Point mutations in a nanobody directed at osmotically-inducible protein Y

The surface covered by the binder comprised a helical face and nearby loops of osmotically-inducible protein Y from Alphaproteobacteria. The binder was a 120-residue nanobody (VHH), whose framework carries three variable loops, CDR1 to CDR3. All structures and binding changes were computed rather than measured.

Target sequence: MPTRDVLIRFLAMSALAASIAGCDAIQGRETAAQYVDDTAITTKVKSQIFQEPTLSSTQISVETMQGTVQLSGFVDSPIKKEKAAQLARNVQGVREVRNDLVVR

Starting binder sequence: EVQLVESGGGLVQPGGSLTLSCAASGFTFSIKNMAWYRQAPGKKRELVAGVNNGEPFGYMDSVKGRFTISRDNAKNSVYLQMNSLRAEDTAVYYCAAKASISSDSNRLYWGQGTLVTVSS

In silico complex, binder last:
């Protein structure tokens, strides 16, 4: 649980809300409510990165705007770049991950 | 083997202050990051604040401006100064340390926790 039917109904409702929120910041009410959650998302993403044993570089910056998480900074392999994005996606409330980490 | 020893928890009135301390010992690897987490009853453990070599990261929003994390690298110790305490700050506070065990791998260590109770 949840079943496929519950997931489909949640996705349909999320798609409608996401379309409204994604289409127009001037419609603002849903965006303003979700704006309050962005700081909590940022903290949770930072916590996941801190706890991950395979991320040896800690120069990862995390910022969240309206459920979109931006990762920036440096990692030393493509595997670590993808791991950081995976951790961000697993945080409740994240709608999108912009993975701008640079592999060096 | 690494030990993390927390201290400074206790009962305090709303608006009061506490300083939590955590000393790391038992050292075969350098400690890269230290952090404070907390777990309130019925809630998941959550990051309160973290610190790299001396630069704080990860302050949770509800504690910004009230809590200050700091680190003494010579003593491998991390501190959390908690001011303007509120009832919602009541939790078990855990010290955490991330230490490099190889160039590609780290290990996360946890203390046993110290209880902070904010109550009239």
């Amino acid at each position: 649980m949840p079943t496929r039917d519950v997931l489909i109904r949640f996705l349909a409702m999320s798609a409608l809300a996401a379309s409204i929120a994604g289409c127009d910041a001037i419609q603002g009410r849903e965006t303003a409510a979700q704006y309050v959650d962005d700081t909590a998302i940022t903290t949770k993403v930072k916590s996941q990165i801190f706890q991950e044993p395979t991320l040896s570089s800690t120069q990862i910056s995390v910022e969240t705007m309206q459920g979109t998480v931006q990762l920036s900074g440096f990692v030393d392999s493509p595997i670590k770049k993808e791991k950081a994005a995976q951790l961000a996606r697993n945080v409740q409330g994240v709608r999108e991950v912009r993975n701008d980490l640079v592999v060096r | 083997e690494v030990q993390l020893v927390e201290s400074g928890g206790g009962l305090v009135q709303p608006g009061g202050s506490l300083t939590l301390s955590c000393a790391a010992s038992g050292f075969t690897f350098s400690i890269k990051n230290m952090a404070w987490y907390r777990q309130a009853p019925g809630k998941k453990r959550e990051l309160v604040a973290g610190v790299n070599n001396g630069e704080p990261f990860g302050y949770m929003d509800s504690v910004k401006g009230r809590f200050t994390i700091s680190r003494d690298n010579a003593k491998n110790s991390v501190y959390l100064q908690m001011n303007s305490l509120r009832a919602e700050d009541t939790a078990v506070y855990y010290c955490a340390a991330k230490a490099s065990i190889s160039s590609d791998s780290n290990r996360l260590y946890w203390g046993q926790g110290t209880l902070v109770t904010v109550s009239s």

Residues were numbered sequentially along each chain, without an antibody numbering scheme. Each round made one mutation in the best design so far, termed the reference, and compared the variant with it.

Round 1. Carrying Leu108→His in CDR3, the binder was predicted to bind worse than the reference, here the starting design. An aliphatic side chain had become a more polar ring. Neither design could be placed reliably on the target, so contacts could not explain the decline. Leucine was retained.

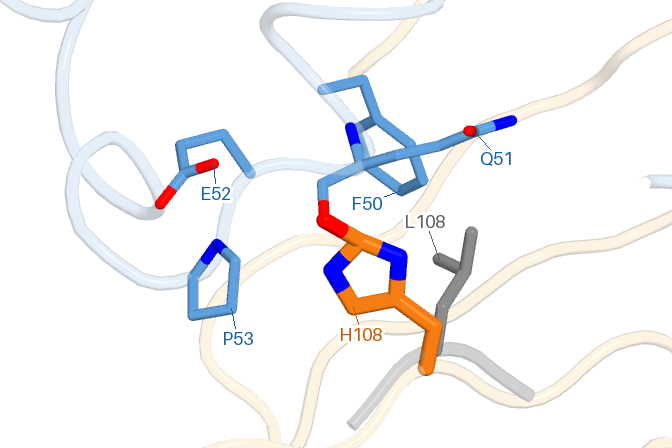
Binder Leu108→His with target Phe50, Gln51, Glu52 and Pro53, showing the old side chain in gray, the new one in orange and target residues in blue. In every panel, a dashed line is a polar contact in that particular model; the description keeps to bonds found in a majority of the models.

Round 2. As a result of Asn106→Ile in CDR3, predicted affinity for the target fell. A small hydrogen-bonding amide had given way to a branched hydrocarbon, but the binding geometry was uncertain both before and after. The mutation was discarded.

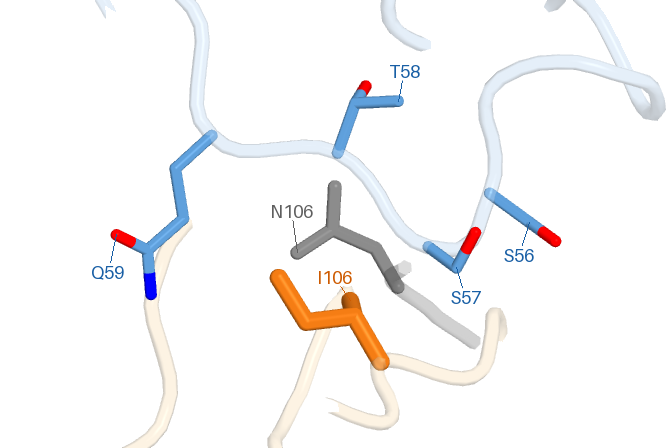
Binder Asn106→Ile with target Ser56, Ser57, Thr58 and Gln59.

Round 3. All told, the Asn106→Leu variant was expected to bind about as well as the reference, which stayed in place. Leucine branches farther from the backbone than isoleucine and restricts it less, which may have suited the loop better. Without a dependable model of the complex, this remained conjecture.

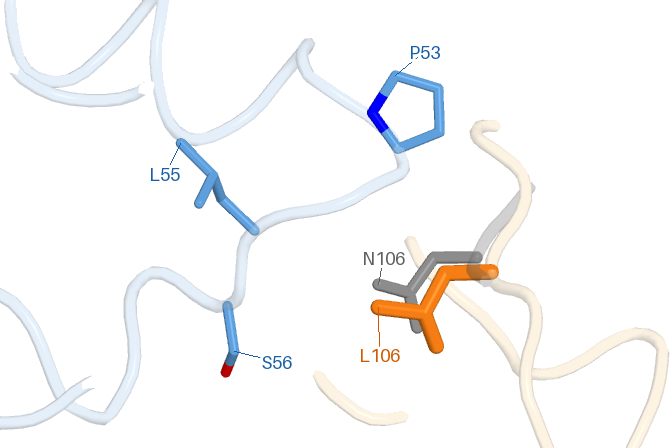
Binder Asn106→Leu with target Pro53, Leu55 and Ser56.

Round 4. Modelled with the target, the CDR3 variant Lys98→Phe bound less favorably than the reference and was dropped. It exchanged a flexible, positively charged side chain for a nonpolar ring. Neither residue had identifiable partners on the target.

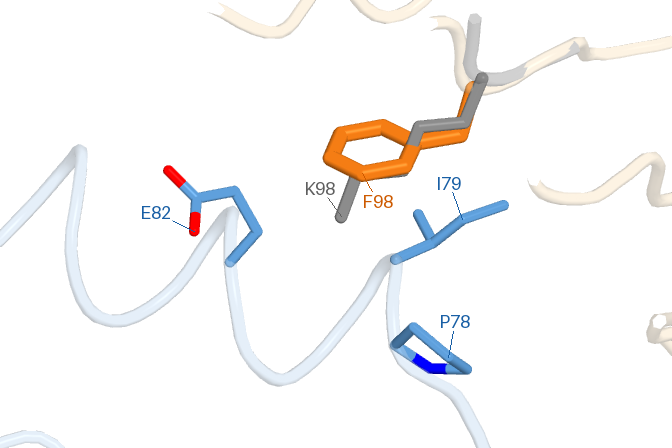
Binder Lys98→Phe with target Pro78, Ile79 and Glu82.

Round 5. For Lys98→Trp, predicted affinity went down. Tryptophan offered a larger ring system and a hydrogen-bond donor, but no charge. The binder's position remained unresolved, and lysine was kept.

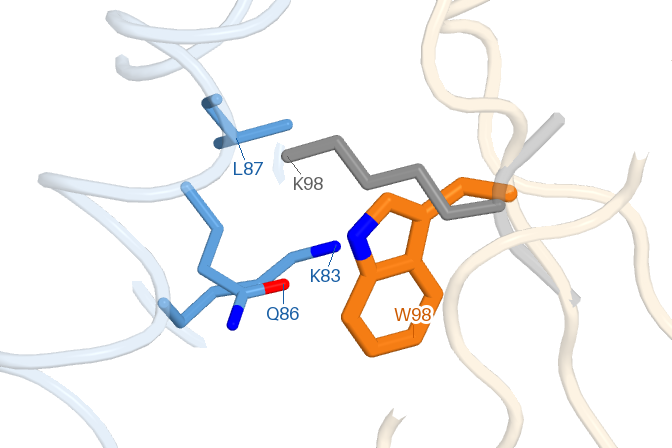
Binder Lys98→Trp with target Lys83, Gln86 and Leu87.

Round 6. Bearing Lys98→Tyr, the binder was predicted to bind less strongly, again without a well-defined orientation. The shared result for the aromatic replacements suggested that the charge or slender shape of lysine mattered. The starting design remained the reference.

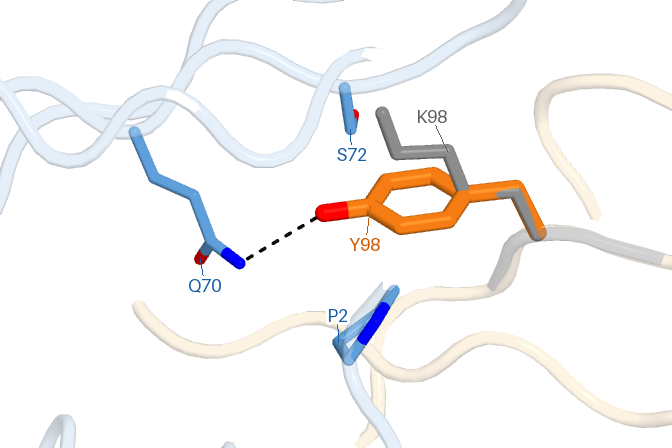
Binder Lys98→Tyr with target Pro2, Gln70 and Ser72.

Round 7. Carrying Asn33→Gln in CDR1, the binder was predicted to bind far better than the reference. Whereas the asparagine design could not be placed reliably, the variant adopted a defined position, with Gln33 resting against target Phe50 and Thr58 and hydrogen-bonding to target Ser57. Glutamine keeps the amide and adds one methylene group, so the extra reach plausibly let it meet both the helix and the following loop. The variant became the reference.

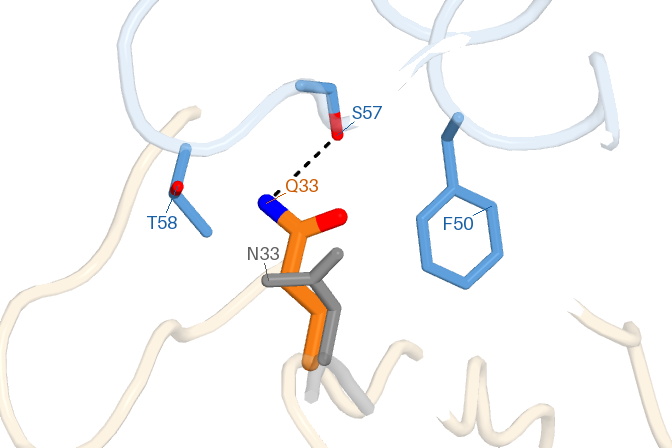
Binder Asn33→Gln with target Phe50, Ser57 and Thr58.

Round 8. As a result of Asn106→Leu, now made alongside Gln33, predicted affinity fell sharply. Binder Asn106 had lain against target Pro53 and shared a backbone-to-backbone hydrogen bond with it, while its side chain bonded to the backbone of target Pro53 and Leu55. Leucine cannot form those side-chain bonds, and the variant lost its defined placement and was rejected. The same mutation had been neutral in round 3, probably because there was then no settled interface to disrupt.

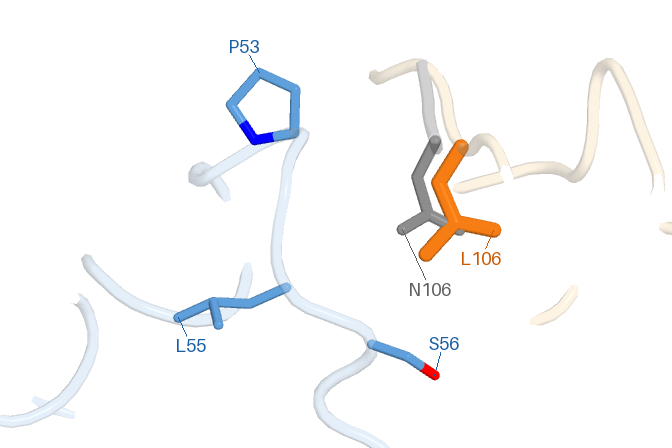
Binder Asn106→Leu with target Pro53, Leu55 and Ser56.

Round 9. The CDR2 variant Gly58→Phe was, all told, expected to bind more strongly. Glycine had only grazed target Lys46, whereas the new ring lay against both Thr43 and Lys46, a turn apart on the target helix. Covering the nonpolar parts of these side chains apparently outweighed the loss of a contact between binder Leu47 and target Thr43. Phe58 joined Gln33 in the reference.

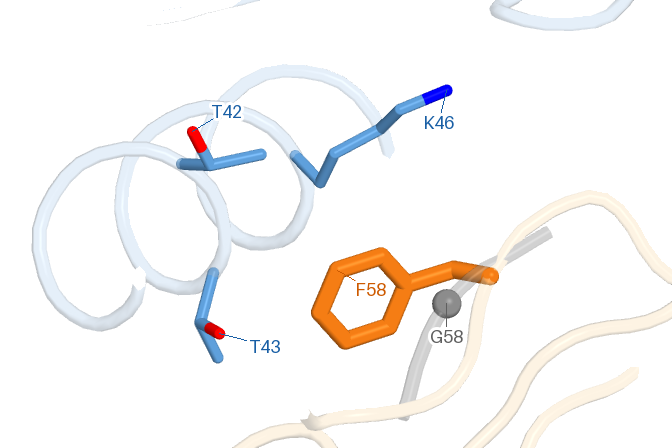
Binder Gly58→Phe with target Thr42, Thr43 and Lys46.

Round 10. In the modelled complex, the Leu108→Glu variant bound far less favorably than the reference. Leucine had nestled against target Phe50 and Gln51, but with glutamate no reliable arrangement emerged. Burying a carboxylate beside an aromatic face was probably costly, and a preference for nonpolar side chains would also fit the earlier histidine result. The mutation was not kept.

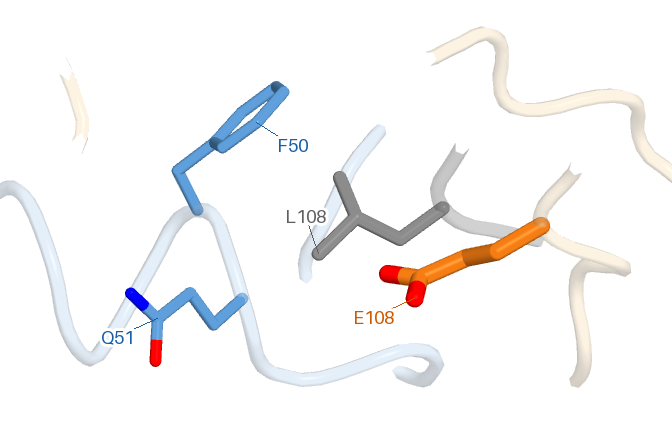
Binder Leu108→Glu with target Phe50 and Gln51.

Round 11. For Asp104→Tyr in CDR3, predicted affinity was essentially flat. Aspartate had formed a salt bridge with target Lys80 while lying near the like-charged target Asp76, and tyrosine made no persistent contact. Removing an attraction and a repulsion together may have left little net change. The reference kept Asp104.

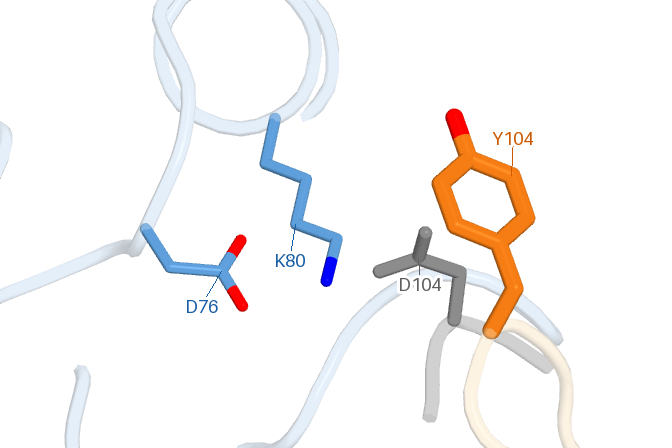
Binder Asp104→Tyr with target Asp76 and Lys80.

Round 12. Bearing Lys98→Ile, the binder was predicted to bind much less strongly. Lysine had run alongside target Phe50 and hydrogen-bonded to the backbone of target Ile49, Phe50, Glu52 and Leu55, where the helix passed into a loop. Carbonyl oxygens exposed at the end of a helix are good partners for an ammonium group. Isoleucine has neither the reach nor the donor group, which probably explained why the complex was no longer well defined. Lysine stayed.

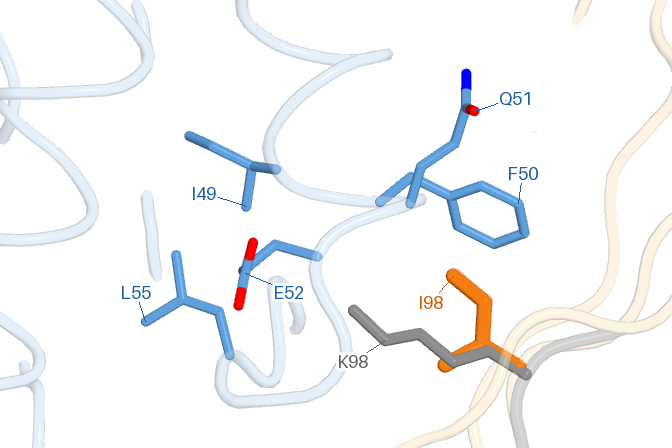
Binder Lys98→Ile with target Ile49, Phe50, Gln51, Glu52 and Leu55.

Round 13. Carrying Lys98→Tyr, this time with Gln33 and Phe58 present, the binder was predicted to bind far worse than the reference. It could not be positioned with confidence and was set aside. Although tyrosine could in principle lie against target Phe50, its hydroxyl seemed unable to replace the lysine's network of backbone bonds. Every replacement tried here had removed the ammonium group and lowered predicted binding.

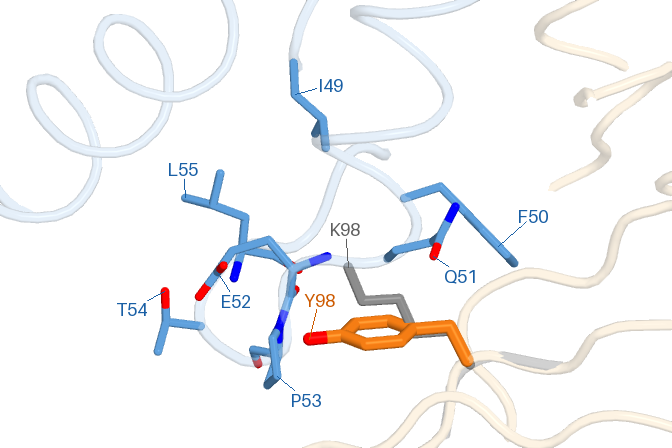
Binder Lys98→Tyr with target residues Ile49 through Leu55.

Round 14. As a result of Phe57→Leu in CDR2, much predicted affinity was lost. The binder's ring had contacted target Phe50, whereas the smaller leucine merely brushed target Thr58. Binder Asn106 also ceased to rest on target Pro53, so the cause may have been a wider shift in how the binder sat, beyond the missing ring contact. Phe57 was retained.

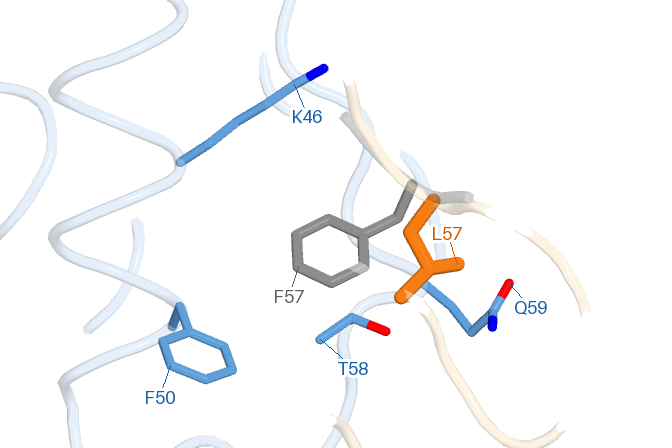
Binder Phe57→Leu with target Lys46, Phe50, Thr58 and Gln59.

Round 15. Overall, the Asn106→Met variant was expected to bind more weakly and was not adopted. In this reference, asparagine lay against target Pro53 and bonded to its backbone through both main chain and side chain. Methionine made only glancing contact with target Pro53 and Leu55. As in round 8, a nonpolar side chain appeared to be a poor substitute for an amide facing exposed backbone.

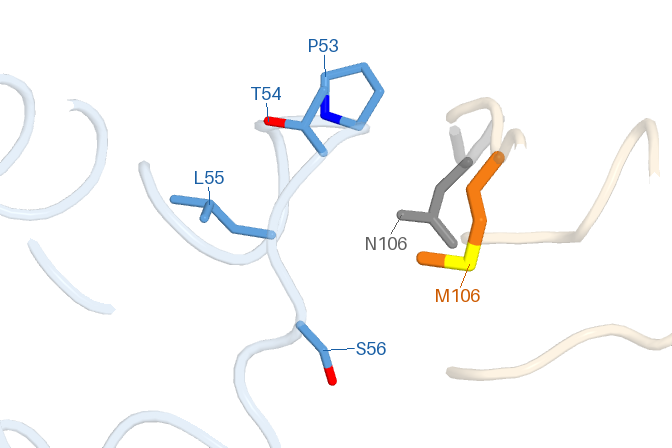
Binder Asn106→Met with target Pro53, Thr54, Leu55 and Ser56.

Round 16. In the computed complex, the Leu108→Ile variant bound more favorably and became the reference. Isoleucine touched the same target residues as leucine, Phe50 and Gln51, while binder Phe57 lost its contact with target Phe50. The contacts therefore did not explain the gain, although the different branching may have improved the fit. The result also suggested that the value of Phe57 did not rest on that one contact.

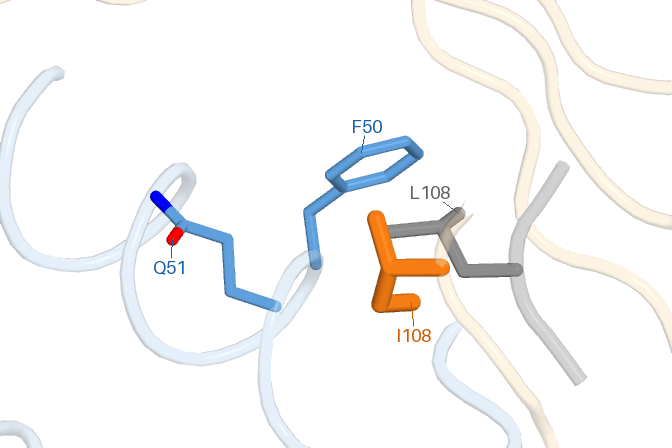
Binder Leu108→Ile with target Phe50 and Gln51.

The best design overall combined Asn33→Gln, Gly58→Phe and Leu108→Ile. It was predicted to bind far better than the starting design, and its interface was modelled with moderate confidence.

Final binder sequence: EVQLVESGGGLVQPGGSLTLSCAASGFTFSIKQMAWYRQAPGKKRELVAGVNNGEPFFYMDSVKGRFTISRDNAKNSVYLQMNSLRAEDTAVYYCAAKASISSDSNRIYWGQGTLVTVSS

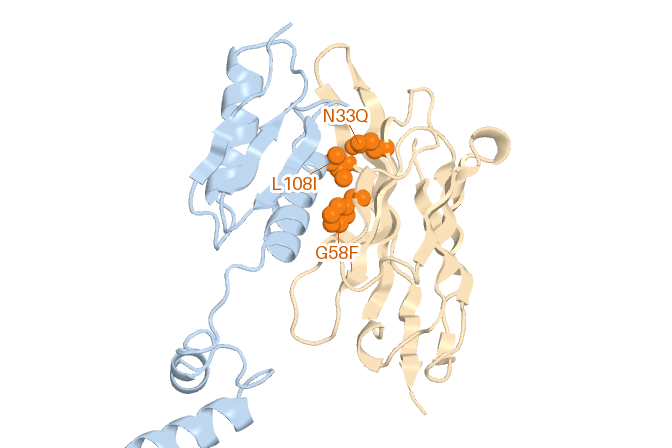
The final complex, with the target in pale blue, the binder in pale orange and the mutated binder side chains Gln33, Phe58 and Ile108 as orange spheres.

The predictions favored a binder that surrounded target Phe50, as binder Gln33, Ala35, Tyr37, Ala96, Lys98 and Ile108 did in the final model. Within this cluster they preferred the longer amide at position 33 and a branched aliphatic side chain at 108. Farther along the helix, an aromatic ring at binder position 58 covered target Thr43 and Lys46. Framework residues, untested by mutation, extended the interface: binder Tyr37 hydrogen-bonded to target Ser47 and Gln51, Leu47 met target Lys46 and Ser47, Asp61 met target Thr39, and Trp110 met target Gln51.

At the end of the target helix and in the following loop, the predictions favored hydrogen-bond donors for the exposed backbone, namely a long, charged lysine at binder position 98 and a compact asparagine at 106. Position 104 tolerated the loss of its salt bridge. The choices to avoid, according to the predictions, were aromatic residues or isoleucine at 98, nonpolar side chains at 106, histidine or glutamate at 108, and leucine in place of the ring at 57.